The target was FAD assembly factor SdhE from unclassified Xanthomonadales, possibly a single domain of it.

Target sequence: MTLAPNQLARLRWQCRRGTQELDAFLLRFMRHRAALASAAELAGFERLLACEDRDLQRWFLAYQTCPDRELGALVETIRALPQL

Starting nanobody, numbered sequentially along the chain: QVQLQESGGGLVAAGGSLRLSCAASGNFSSNNPMGWYRQAPGKERELVASIISEDDTGYADSVKGRFTISRDNAKNTVYLAMASLKPEDTAVYYCAAKDPDDDDIVFGYEESMDYWGQGTQVTVSS

Predicted starting complex, target first:
């Protein structure tokens, strides 16, 4: 529900993947959803952030379908959030 | 300086509706992001609805489809229309605003909000 300061800092750090376009997608979640998110939504975002950069690039930048249903739905949700 | 004043709270039966108002005074405009928070007894204060810009609204899953946040720029007032109210919605409701020149990417983190109202009680009876 409410993010602790250490949790917020950790999630913000994990959004840094080294590609400006990918980082911007991940930061959309921090801007628009993170403060509203349930514990389950935050856990889903943490699972997404734990994926390898190669997979995230495939899903966000190359528009390839994520085989995990829940992560794939989250990717599409993030893509629909307003640009930074 | 911005001052925020909530109104519209009260006692309502489950399934009923209320509309909360947050009137702003001082140096306030449509450029100030706003949020509605609530705090139930014994629980942490939580963000339930946000309006970052005219086209950028968000809702906690627990209220999505039942609550609507809106802004009337002519009146410097933000509203929270609440429908299909449940006993679980019982809480003190607070509005909060952020200065528009803040470039923090993360929005809605409680400690980052610049201005707070004093709260209005909503009680939903079964």

All structures and binding effects here were model predictions, and experiments might show something different.

Ile52Glu + Ile105Leu sent predicted binding sharply downward from the starting design. In the binder's CDR2, Ile52 had rested against target Arg31, and Glu52 formed a salt bridge with it instead. In CDR3, Ile105 had lain against target Leu27 and Leu84, its backbone hydrogen-bonded to Arg31. Leu105 lost all three interactions and only grazed Met30 and Arg31. Moving the side-chain branch may have spoiled the fit, and the new salt bridge did not rescue the pair. The start remained the reference.

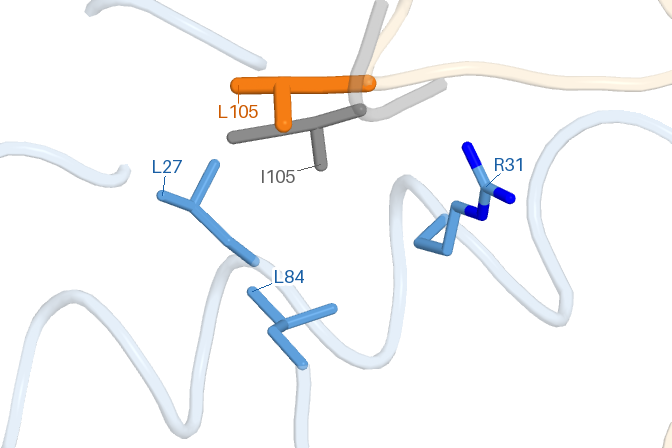
Ile105Leu near target Leu27, Arg31 and Leu84, with the old side chain gray, the new one orange and target residues blue. Each close-up shows one of several predicted models, with close polar atoms joined by dashes; the text follows the consensus of the predictions, so the two can differ.

Once Asp56Ser + Ile105Val was in the sequence, predicted affinity was higher. Ser56 in CDR2 kept the hydrogen bond to target His32 but gave up contact with Pro82. Val105, branched at the beta carbon like isoleucine but one carbon smaller, retained Leu27, Leu84 and the backbone bond to Arg31. Binder Ile52 also picked up target His32. Neither mutation could be credited alone, and both were carried into the new reference.

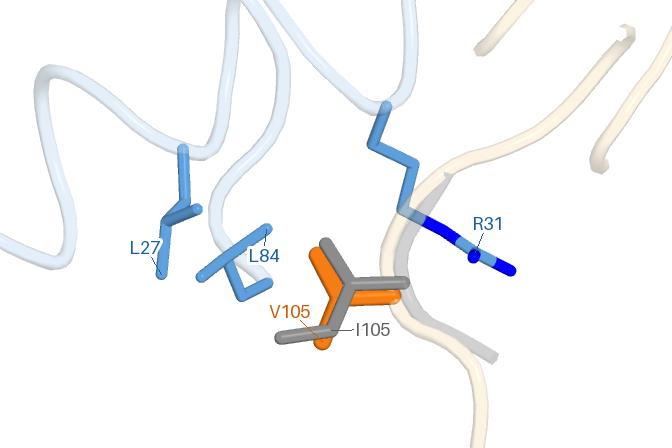
Ile105Val beside target Leu27, Arg31 and Leu84.

With Ile52Tyr + Tyr109His, modelled binding weakened greatly, and the nanobody could not be placed reliably. Ile52 had touched target Arg31 and His32, while Tyr109 in CDR3 had leaned on target Leu8. A bulky ring at 52 might have crowded the site, or the smaller, more polar histidine might have covered the leucine poorly. Both were dropped.

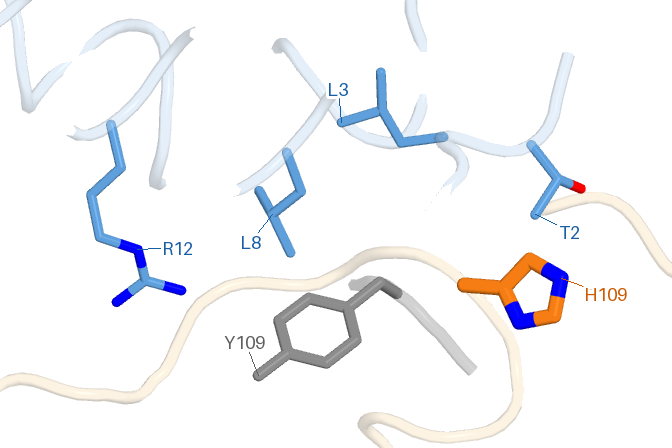
Tyr109His overlaid on the reference pose, with target Thr2, Leu3, Leu8 and Arg12.

Asp102Ala + Val105Ile underperformed the reference in predicted binding. CDR3 position 102 had no lasting target contact as either residue. Ile105 kept valine's interactions and added target Arg12, so the contacts did not explain the decline. A subtle preference for valine or an effect of Asp102 on loop shape was possible, and the reference stayed.

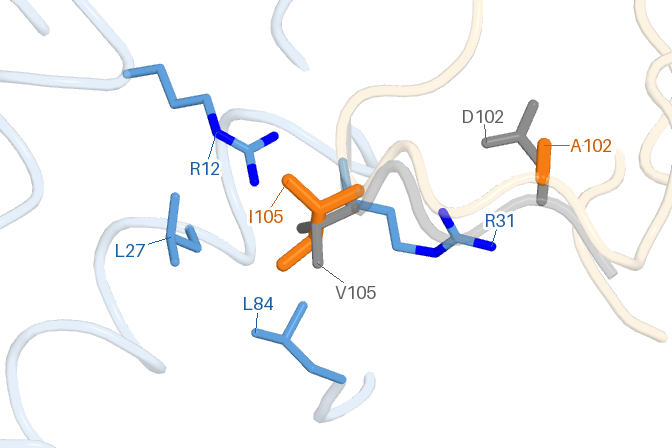
Val105Ile and Asp102Ala with target Arg12, Leu27, Arg31 and Leu84.

Introducing Val106Ser + Gly108Trp in CDR3 gave a steep decline in predicted binding and left the pose uncertain. Val106 had nestled against target Arg12 and Met30, and serine offered less nonpolar surface for them. Gly108 had just brushed target Ala35, where there may have been no room for tryptophan. The variant was discarded.

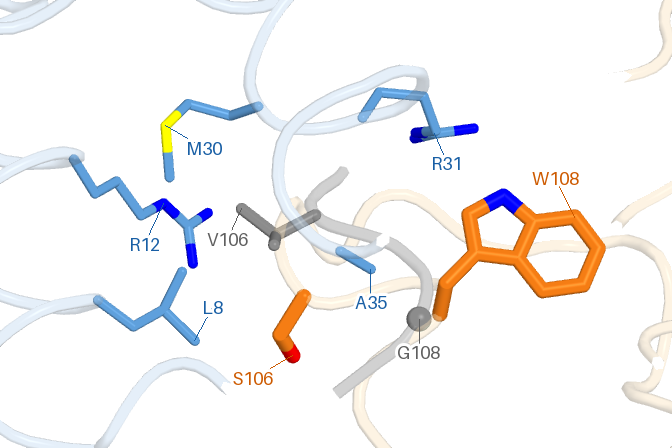
Val106Ser and Gly108Trp among target Leu8, Arg12, Met30, Arg31 and Ala35.

For Gly58Ala + Gly108Ser, the direction of predicted binding was strongly downward, with no dependable complex. Gly58 in CDR2 had skimmed target Arg33 and Leu36, as Gly108 had Ala35. Glycine permits close approach and backbone angles that other residues resist, so even a small side chain at either site may have been disruptive. Both glycines were kept.

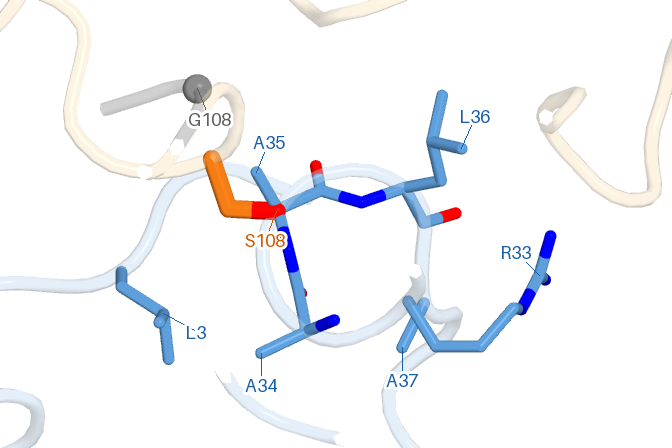
Gly108Ser overlaid on the reference pose, near target Leu3 and Arg33 through Ala37.

Once Val105Pro + Phe107Lys was in place, expected affinity was far lower and the binding geometry was unresolved. Proline lacks an amide hydrogen and restricts the backbone, which could have disturbed the bond from position 105 to target Arg31. Phe107 had lain against that same arginine, and lysine replaced its ring with a potentially repelling positive charge. Neither mutation was retained.

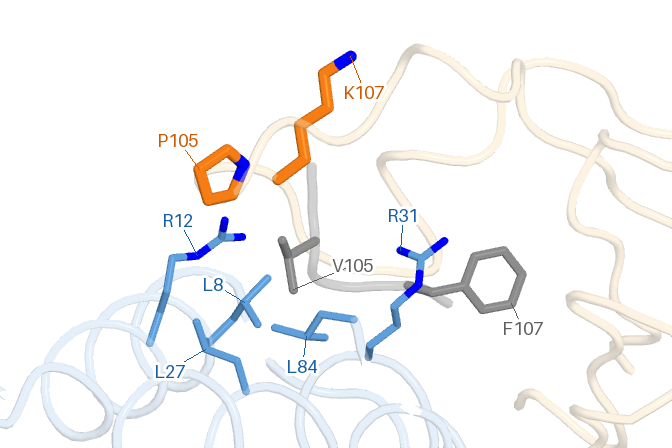
Val105Pro and Phe107Lys overlaid on the reference pose, with target Leu8, Arg12, Leu27, Arg31 and Leu84.

With Ile52Met + Ser56Asp, predicted binding improved. Met52 stayed against target Arg31 but let go of His32, while the restored Asp56 kept the hydrogen bond to His32 and regained Pro82. Flexible methionine may have followed the arginine's long side chain more comfortably, although the two contributions were not separated. This became the reference, carrying Met52 and Val105 with position 56 back to its starting residue.

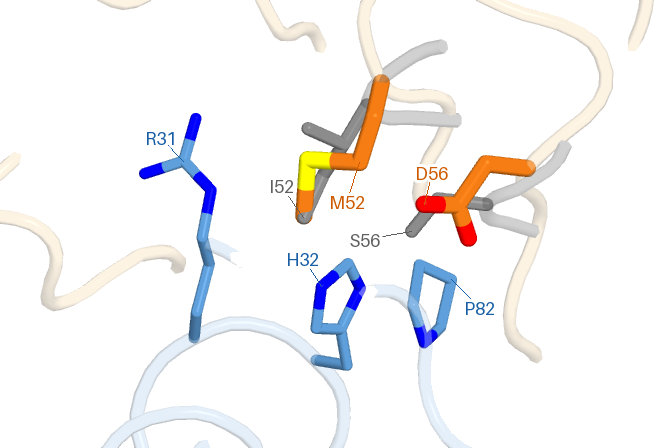
Ile52Met and Ser56Asp beside target Arg31, His32 and Pro82.

Pro33Val + Tyr59Glu fell far short of the reference in modelled binding and yielded no trustworthy pose. Binder Pro33, in CDR1, had made only glancing contact with target Arg31 but may have stiffened its loop. Tyr59, in CDR2, had hydrogen-bonded through its backbone to target Arg33. Glutamate could in principle do the same, so the contacts gave no clear cause. The reference stood.

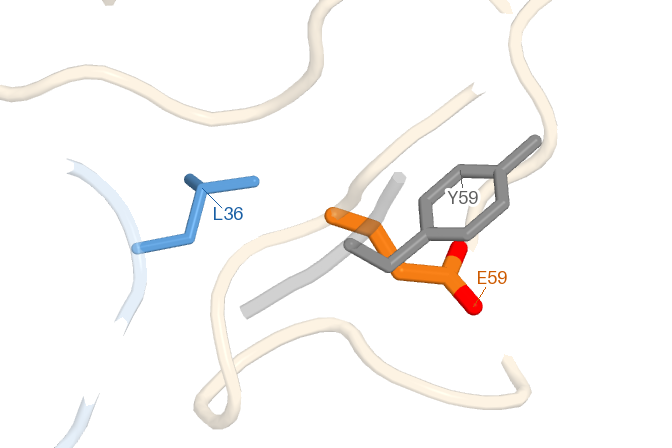
Tyr59Glu near target Leu36.

Introducing Tyr59His + Val106Thr brought a large loss of predicted binding, and no settled complex emerged. Histidine kept a ring at the position that had bonded to target Arg33, though a smaller, more polar one. Threonine nearly matched valine's shape but swapped a methyl for a hydroxyl, which may have been costly to bury against target Met30 and Arg12. Both were set aside.

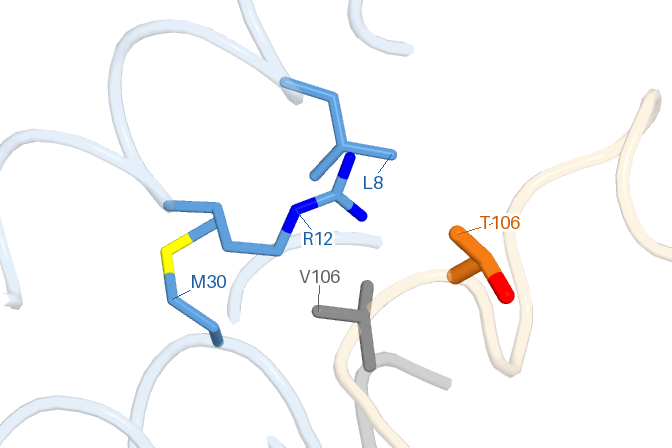
Val106Thr beside target Leu8, Arg12 and Met30.

Asp56Ser + Tyr109Leu moved predicted binding downward. In this reference Tyr109 spanned target Leu3, Leu8, Ala34 and Ala35 and hydrogen-bonded to the Ala34 backbone, whereas Leu109 reached only Leu3. Ser56 lost the hydrogen bond to target His32, merely brushing it and Pro82.

Elsewhere, binder Met52 left target Arg31, and binder Asp104 traded its salt bridge with Arg12 for a backbone bond to Arg31. Binder Val105 gained Arg12, and framework Asp61 paired with target Arg33 as the like-charged Lys64 moved clear. Since Ser56 had appeared in an improved variant, losing the tyrosine seemed the likelier cause. The reference was unchanged.

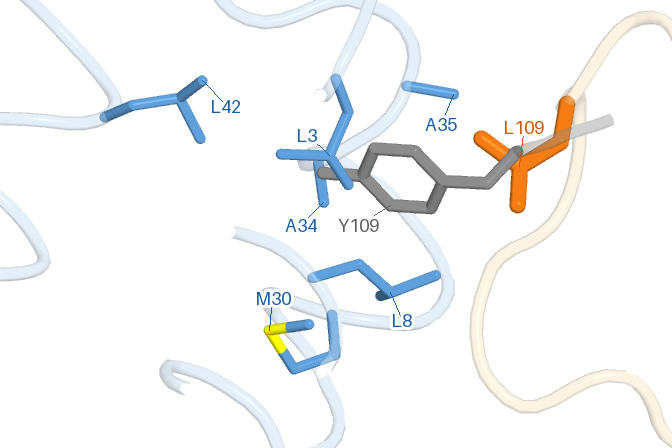
Tyr109Leu among target Leu3, Leu8, Met30, Ala34, Ala35 and Leu42.

Once Pro33Thr + Val106Thr was introduced, computed affinity was much lower and the nanobody's position was unclear. Binder Pro33 had only skirted target Arg31, while Val106 had contacted Arg12 and Met30. A second large decline with Thr106 strengthened the suspicion that this spot disfavored a hydroxyl, though losing the CDR1 proline could also have been responsible. The variant was not kept.

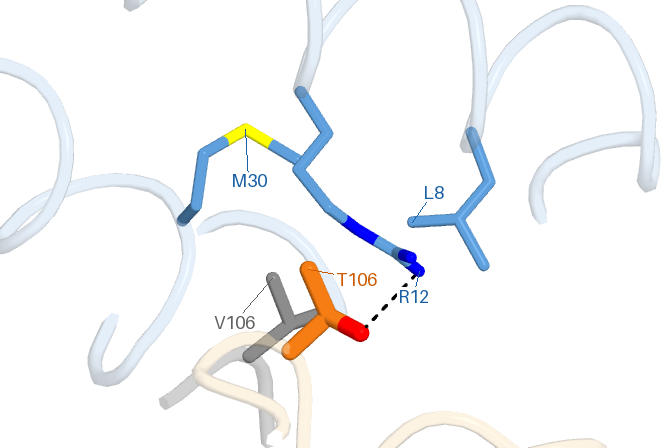
Val106Thr with target Leu8, Arg12 and Met30.

With Ser50Asp + Tyr59Phe, predicted binding weakened severely, leaving no credible placement. Ser50 in CDR2 had sat at the edge of target Leu36, an unpromising neighbor for a charged carboxylate. Phe59 removed only a hydroxyl from a residue whose bond to target Arg33 came from its backbone. That made Asp50 a plausible but unproven cause, and the reference held.

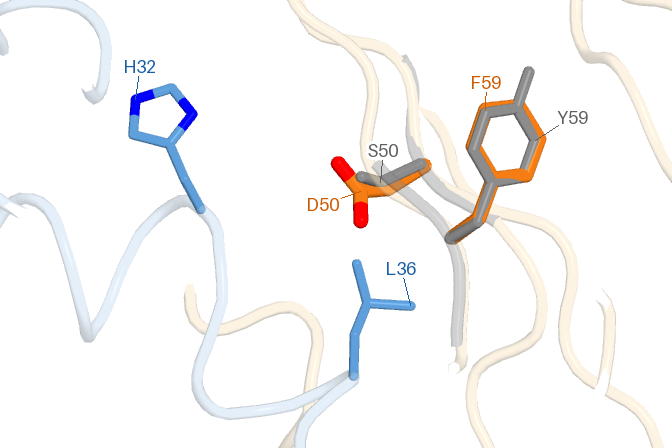
Tyr59Phe and Ser50Asp overlaid on the reference pose, near target His32 and Leu36.

Tyr59Phe + Tyr109Trp performed far below the reference in predicted binding, and the pose was indeterminate. Tryptophan was larger and lacked tyrosine's hydroxyl, so it may have fitted badly among target Leu3, Leu8, Ala34 and Ala35. However, Phe59 had now appeared in two large declines and could not be assumed harmless. Both tyrosines stayed.

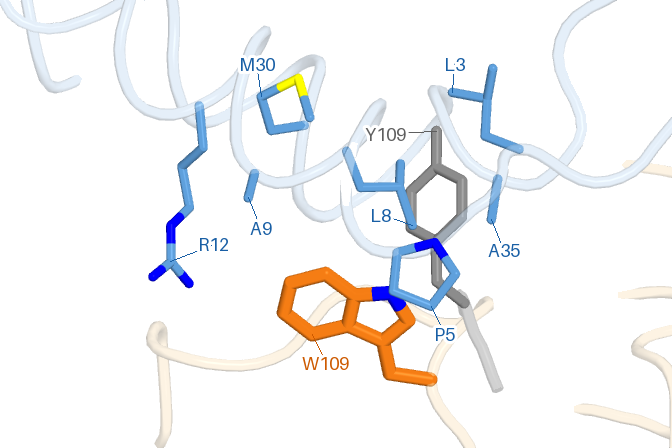
Tyr109Trp among target Leu3, Pro5, Leu8, Ala9, Arg12, Met30 and Ala35.

Introducing Asp56Val + Tyr59Ile produced a major drop in expected binding, without a well-defined complex. Valine's side chain could not reproduce the hydrogen bond from Asp56 to target His32. Isoleucine removed the ring at 59, which may have supported the CDR2 backbone where it met target Arg33. Neither was carried forward.

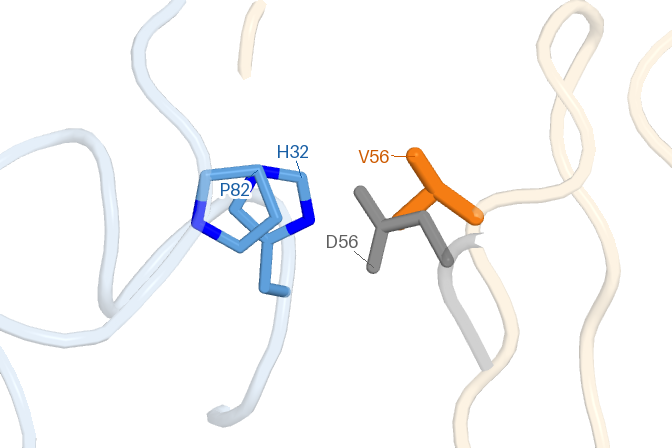
Asp56Val beside target His32 and Pro82.

For Asp56Ile + Val105Tyr, predicted binding trended downward. Ile56 still touched target Pro82 but lost the hydrogen bond to His32. Tyr105 still reached target Leu27 and Leu84 but lost its backbone bond to Arg31, perhaps because the large ring displaced the loop. Binder Asp61 gained a salt bridge with target Arg33 and binder Lys64 moved away from that arginine, apparently without offsetting the losses. The reference remained.

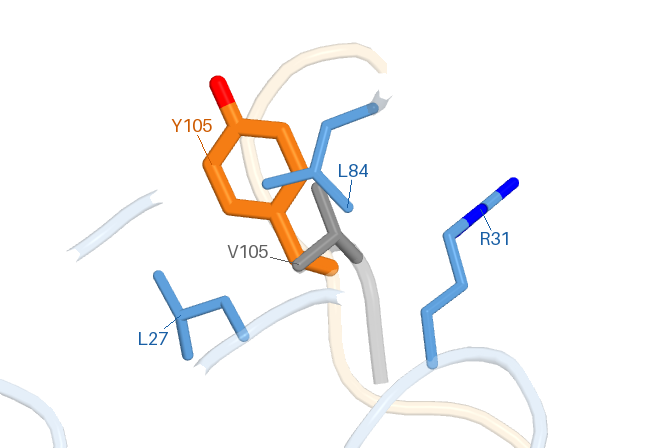
Val105Tyr against target Leu27, Arg31 and Leu84.

Once Tyr59Thr + Val106Pro was in the sequence, predicted affinity was far lower and no reliable arrangement was found. Threonine stripped the ring from the position bonded to target Arg33. Proline, though nonpolar, could have bent CDR3 away from valine's seat against target Arg12 and Met30. Both were rejected.

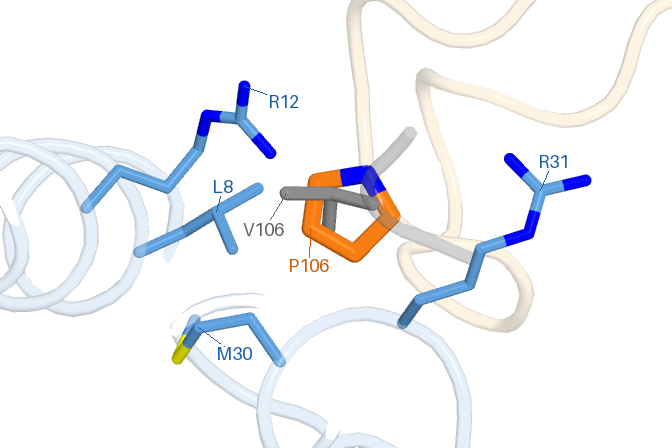
Val106Pro near target Leu8, Arg12, Met30 and Arg31.

With Val106Gly + Glu111Gly, modelled binding weakened drastically and the pose was again doubtful. The mutations removed the side chains that had met target Arg12 and Met30 at position 106 and target Leu8 at 111. Two extra glycines may also have loosened CDR3. The reference was retained.

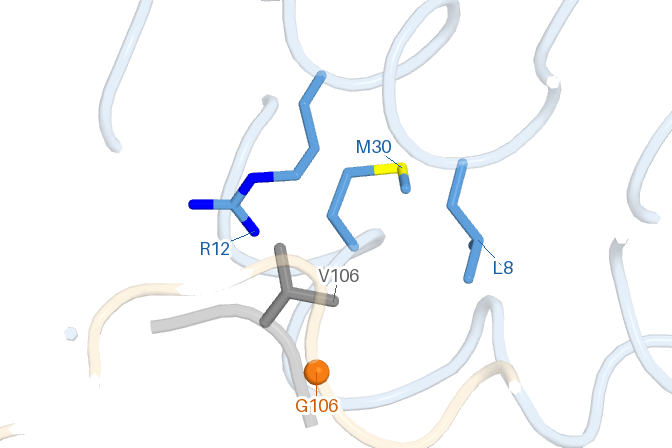
Val106Gly beside target Leu8, Arg12 and Met30.

The best design overall differed from the start by Ile52Met + Ile105Val. It was predicted to bind better, with moderate confidence in its modelled interface.

Final sequence: QVQLQESGGGLVAAGGSLRLSCAASGNFSSNNPMGWYRQAPGKERELVASIMSEDDTGYADSVKGRFTISRDNAKNTVYLAMASLKPEDTAVYYCAAKDPDDDDVVFGYEESMDYWGQGTQVTVSS

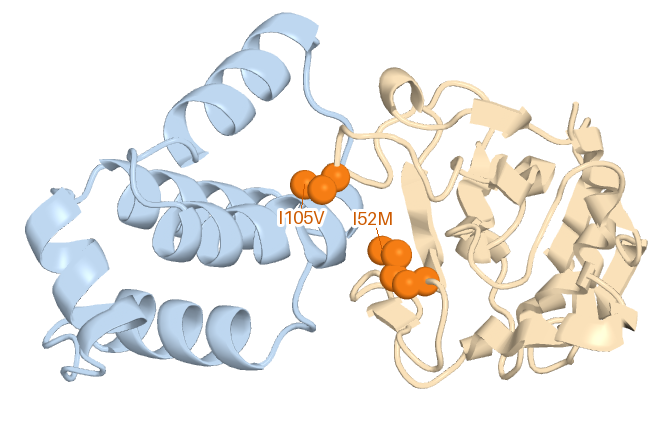
The whole final complex, with the target pale blue, the binder pale orange and side chains that differ from the start as orange spheres.

The predictions favored a binder whose CDR3 carried much of the interface, with compact, nonpolar, beta-branched side chains at 105 and 106. Val105 met target Leu27 and Leu84 while bonding through its backbone to Arg31, and Val106 sat against Arg12 and Met30. Phe107 lay along target Arg31 and made a backbone-to-backbone bond with Met30. Tyr109 supplied both a broad ring and a hydrogen bond for the patch of target Leu3, Leu8, Ala34 and Ala35. On either side, binder Asp104 paired with target Arg12 and Glu111 touched Leu8.

In CDR2, the predictions favored flexible, nonpolar Met52 against target Arg31, a small hydrogen-bonding residue at 56 for His32, and tyrosine at 59 by Arg33. Framework Leu47 covered target Ala35 and Leu36, and the backbone of binder Arg45 bonded to target Thr2. Like charges remained between binder Asp61 and target Glu41, and between binder Lys64 and target Arg33.

Mutations to avoid, by these predictions, included any tested replacement of binder Pro33, Tyr59, Val106 or Tyr109, added side chains at Gly58 or Gly108, and glutamate or tyrosine at 52. Nonpolar residues at 56 and leucine, proline or tyrosine at 105 were also disfavored. Because every variant changed two positions, each preference remained an inference from paired mutations.